Interviewer: The target is a bacterial Immunity protein 63 domain-containing protein, with this sequence: MNALQKRLAQIGTEPHENGLCDGIVYEDTEDQCYWIYNHYSYCEWLKHYMMHYAGLSREEATEKLAQNSLFATPPKDIEALFCITHELTYHNAMEIAKGDMYWKDGTPSDTNGFQEEHDVWYRQTKEKYHLNEEYEILSFEEILKLN

The starting design is a 92-residue minibinder: MTKEELASFLEEIIDKIEKKDTDMSFLRDAIEDDEFHDSLGRLIKDNEFLKAILTKRYFEYLAGVLNQSESEQFKSVKFLKMLVRKVLALPN

How does it sit?

Designer: Every structure and binding effect here comes from evaluating modelled interfaces, not from measurement. The binder uses helices 4, 5 and 6. Its F49, I53, Y58, F79 and M82 cover a target helix bearing E79, F82, C83 and H86. Binder R57 forms a salt bridge with target E87, Q68 hydrogen-bonds around target N112, and helix 6 offers positive charges to acidic target residues.

Interviewer: Does R57A compromise binding relative to this baseline?

Designer: Yes, it is predicted to. In helix 5, arginine pairs with target E87, rests against H91 and W103, and hydrogen-bonds to H91 and the S109 backbone. Alanine lacks that reach and charge, which probably explains the loss, though the mutant cannot be placed reliably.

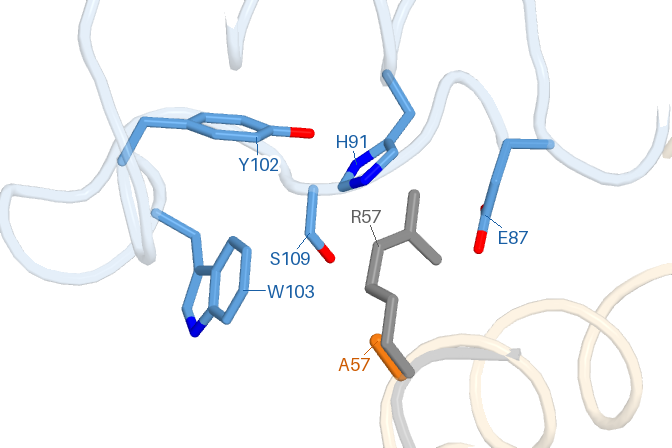
R57A, with the old side chain gray, the new one orange, and target residues including E87, H91 and W103 blue. Here and below, any dashes link polar atoms that lie close in one sampled model; some don't hold up in repeat predictions, and the text doesn't count them.

Interviewer: How does binding shift, if at all, with F49H, N67S and F79M?

Designer: Predicted binding hardly shifts. Each replacement keeps its target partners: E79 and C83 for H49, N112 for S67, and F82 and H86 for M79. The set seems tolerated, but is not carried forward.

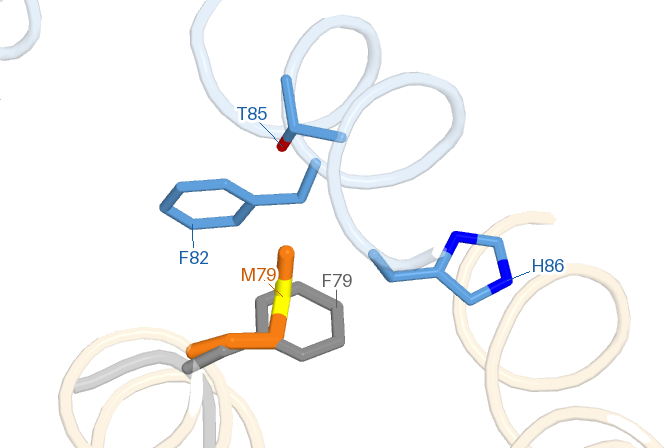
F79M beside target F82, T85 and H86.

Interviewer: How does Q68R stack up against the baseline?

Designer: Roughly level, as computed. The loop glutamine hydrogen-bonds to target T111, N112 and Q115. Arginine keeps the N112 bond and leans on target L88, perhaps an even trade. Q68 stays.

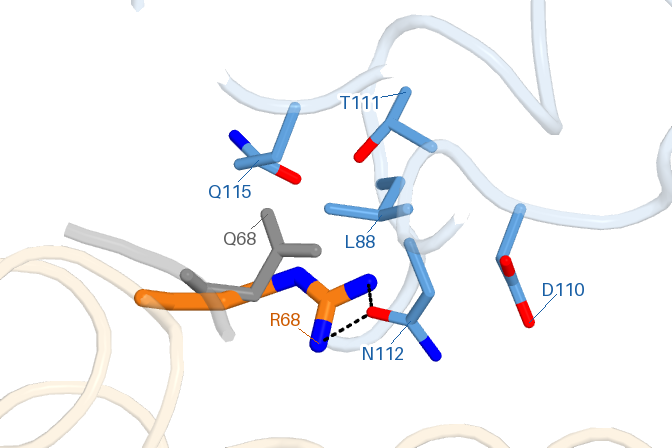
Q68R with target L88, T111, N112 and Q115.

Interviewer: Does E18R make the binder less sticky?

Designer: No, it is expected to be about equally sticky. Neither side chain at this helix 1 position steadily touches the target, and the baseline stands.

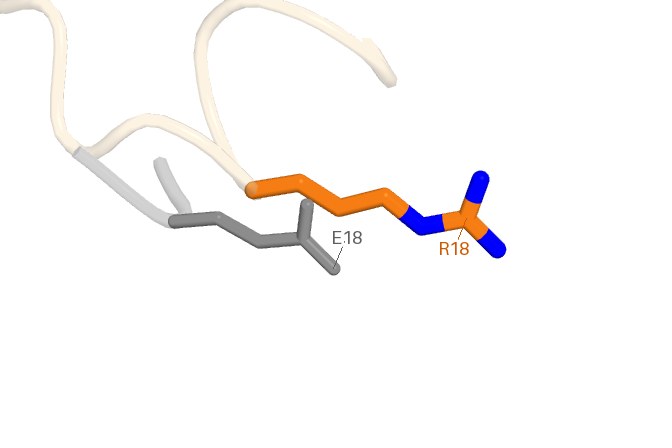
E18R, with no target residue close enough to draw.

Interviewer: Following I53Q, how does the binder compare?

Designer: It is predicted to bind far better and becomes the baseline. Isoleucine in helix 4 lies against target C83 and H86, whereas glutamine only grazes H86. The binder moves, bringing its F74 onto target D31 and W35, and its K75 onto W35, while its R57 loses hydrogen bonds. The gain may come from repositioning more than from glutamine's own contacts.

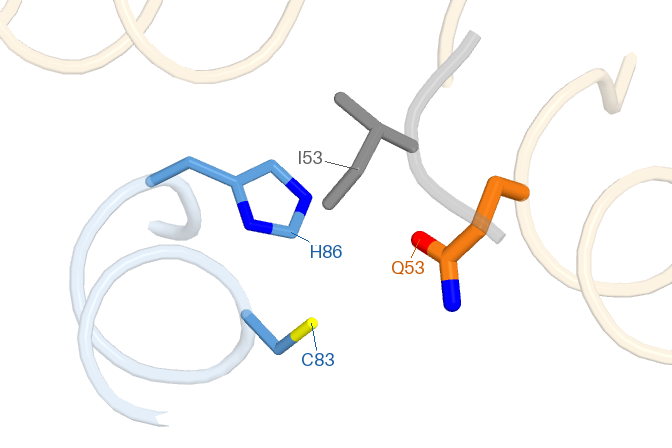
I53Q beside target C83 and H86.

Interviewer: Does F79I compromise binding relative to the Q53 baseline?

Designer: Yes, severely, by prediction. The helix 6 phenylalanine covers target F82, C83 and H86. Isoleucine just brushes target T85, the pose changes, and binder F74 leaves target D31 and W35. In this setting, the shorter, branched side chain apparently cannot stand in for the ring.

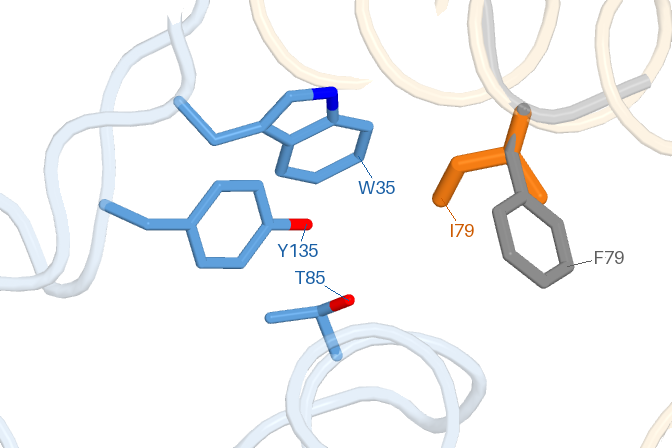
F79I near target W35, T85 and Y135, with the old binder laid onto the new pose.

Interviewer: Which way, if any, does R57V move binding?

Designer: Sharply downward in the model. Valine keeps contact with target W103 but gives up H91, S109 and the E87 salt bridge. Together with alanine, this suggests that a small nonpolar group cannot replace a long, charged one here.

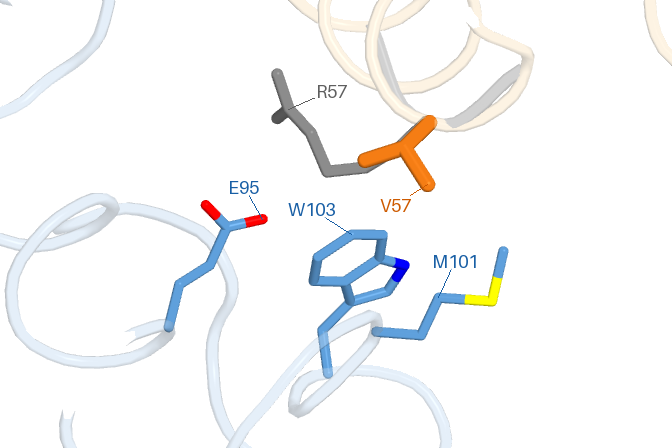
R57V near target E95, M101 and W103, with the old binder laid onto the new pose.

Interviewer: Where does K78Y stand against the baseline?

Designer: Behind it on predicted binding. This helix 6 lysine forms salt bridges with target D28, E30 and D31. Tyrosine instead lies against target D31, C33, W35 and I137, and binder F74 loses its hold on D31 and W35. The new packing probably fails to repay the lost charge pairing.

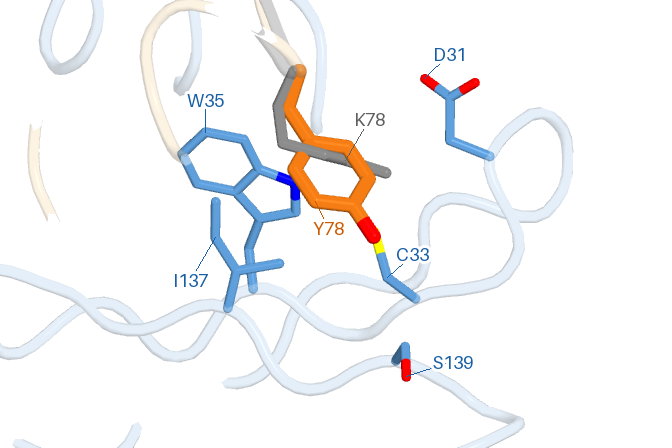
K78Y near target D31, C33, W35 and I137, with the old binder laid onto the new pose.

Interviewer: Is the mutant with F74D, F79L and M82I less sticky?

Designer: Yes, it is predicted to be much less sticky. D74 loses the ring's contacts with target D31, W35 and I137. Binder L79 and I82 both reach target W35 and F82, but the binder shifts and its Q68 parts from target L88 and N112. Aspartate may be unwelcome near an acidic patch, though no single mutation can be blamed.

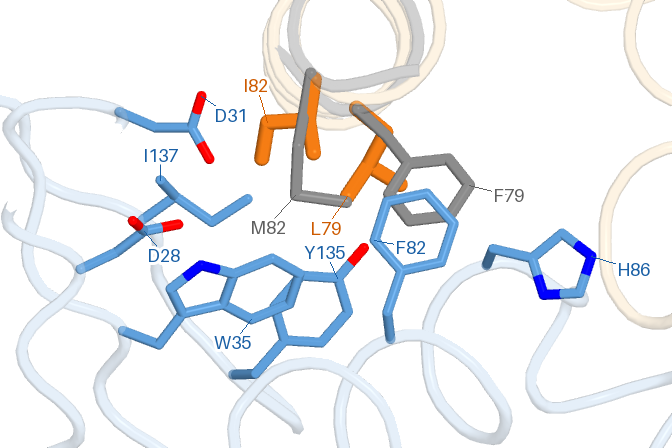
F79L and M82I near target D31, W35, F82 and H86, with the old binder laid onto the new pose.

Interviewer: After F79Q, how does binding compare?

Designer: It is computed to be far worse. The mutant has no dependable pose, so its contacts are unknown. A polar amide is presumably a poor substitute for a ring lying on target F82, C83 and H86.

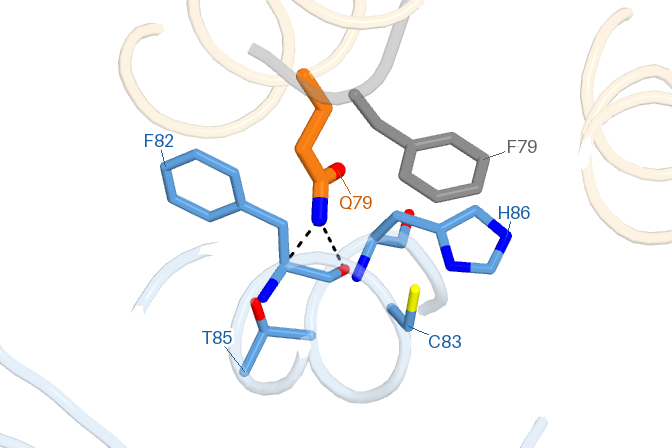
F79Q with target F82, C83, T85 and H86.

Interviewer: Does Y58R compromise binding?

Designer: Yes, the predicted loss is large. Tyrosine in helix 5 rests on target H86. Arginine keeps that contact and adds a hydrogen bond to it, plus a salt bridge to target E87, while binder F74 leaves target D31. These contacts do not explain such a drop.

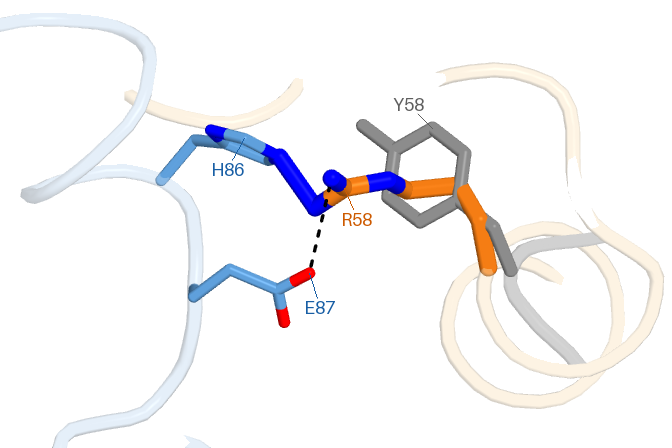
Y58R beside target H86 and E87.

Interviewer: How does binding shift with Q53I, F74R and M82F together?

Designer: It shifts upward in the prediction, and all three enter the baseline. The restored I53 settles on target H86, while R74 has no steady partner. Binder F82 keeps methionine's contact with target E79 and adds the target's own F82. Elsewhere, binder E72 gains a hydrogen bond to target Y135, and binder K78 loses salt bridges. Ring-to-ring packing may help, but no mutation's share is isolated.

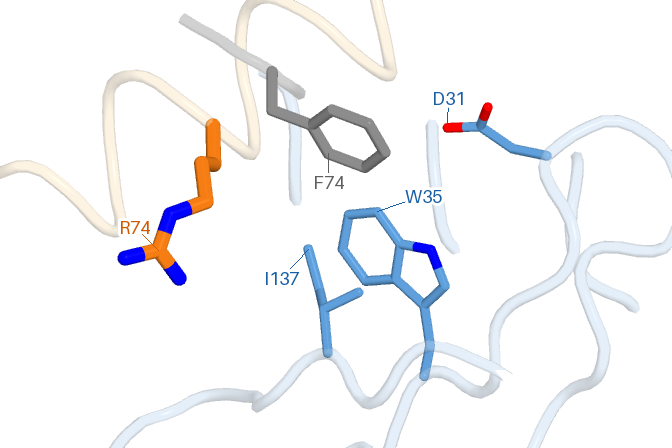
F74R with target D31, W35 and I137.

Interviewer: How does the mutant with V65L, F82N and R85A stack up?

Designer: Far behind, as modelled. Binder V65 only skims target N112, and leucine finds no lasting contact. N82 still meets target F82 but loses E79, and A85 drops arginine's contact with target E30. The helix 6 losses are plausible causes, though the effects cannot be separated.

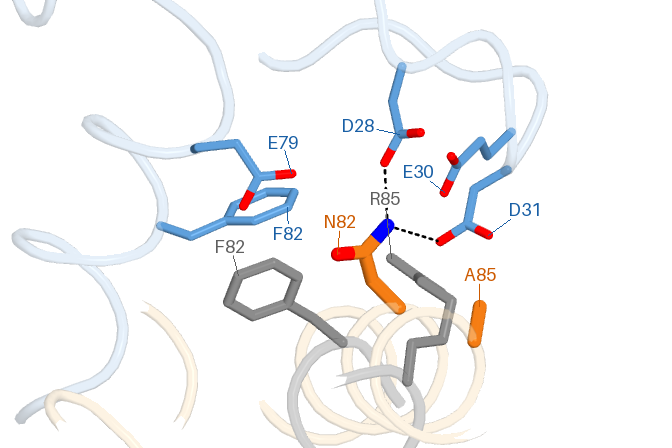
F82N and R85A with target E30, D31, E79 and F82.

Interviewer: On the present baseline, does F79I make the binder less sticky?

Designer: No, it is predicted to become far stickier, and I79 is carried forward. Isoleucine keeps target F82 and H86 and adds W35, while binder F49 and I53 also close onto target F82. The same mutation is harmful alongside binder Q53, F74 and M82. With I53, R74 and F82, the smaller side chain may let its neighbours pack more closely.

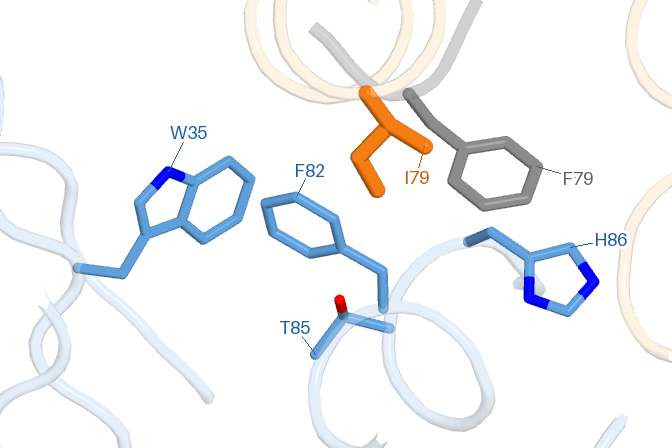
F79I with target W35, F82, T85 and H86.

Interviewer: Following Y58R on the I79 baseline, how does the binder compare?

Designer: It is expected to bind worse. Arginine retains tyrosine's contact with target H86 and hydrogen-bonds to its backbone, while binder K75 loses its own bond there. They may compete, but since arginine falls short in both settings, the simpler inference is that H86 suits an aromatic neighbour.

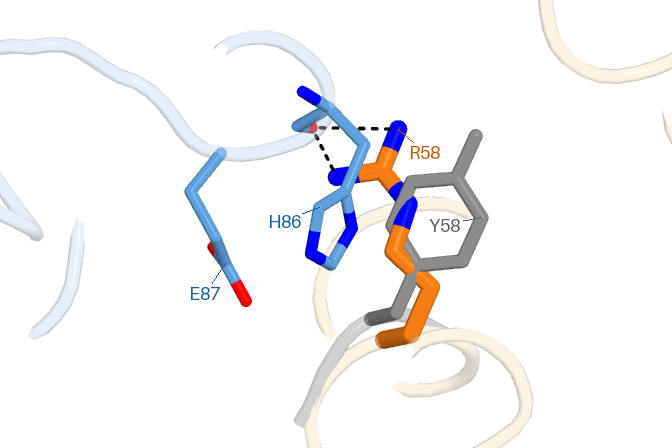
Y58R next to target H86 and E87.

Interviewer: Does I79S compromise binding?

Designer: Yes, predicted binding weakens. Serine touches target F82 but loses W35 and H86, and binder R57 slips off target W103. Serine is probably too small and polar to fill this space.

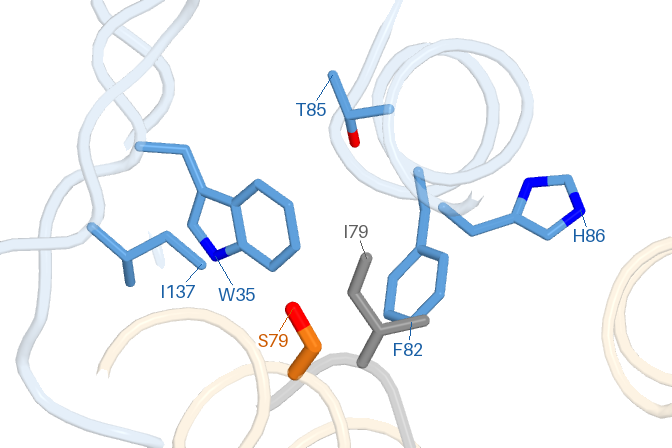
I79S with target W35, F82, H86 and I137.

Interviewer: Which design is best overall?

Designer: The one differing from the start by F74R, F79I and M82F. It is predicted to bind far better than the start, with a confidently modelled interface. Its sequence is: MTKEELASFLEEIIDKIEKKDTDMSFLRDAIEDDEFHDSLGRLIKDNEFLKAILTKRYFEYLAGVLNQSESEQRKSVKILKFLVRKVLALPN

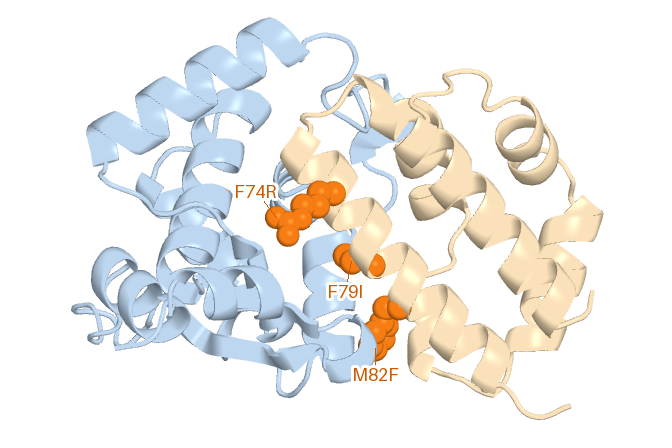
The final complex, with the target pale blue, the binder pale orange, and side chains that differ from the start as orange spheres.

Interviewer: What does this target want from a binder?

Designer: The predictions favor a hydrophobic cluster around target F82 and H86, built from binder F49, I53, I79 and F82, with I79 also reaching target W35. Position 79 does best with a sizeable nonpolar side chain whose preferred shape depends on its neighbours. Around that core, they favor binder R57 against target E87, H91 and W103, Y58 on target H86, and K78 at the acidic patch around target D31. Binder R85 may help there too, while position 68 accepts glutamine or arginine.

They disfavor small nonpolar residues at binder position 57, arginine at 58, tyrosine at 78, and glutamine or serine at 79. An added salt bridge does not by itself promise stronger predicted binding, and a substitution's value can reverse when nearby residues change.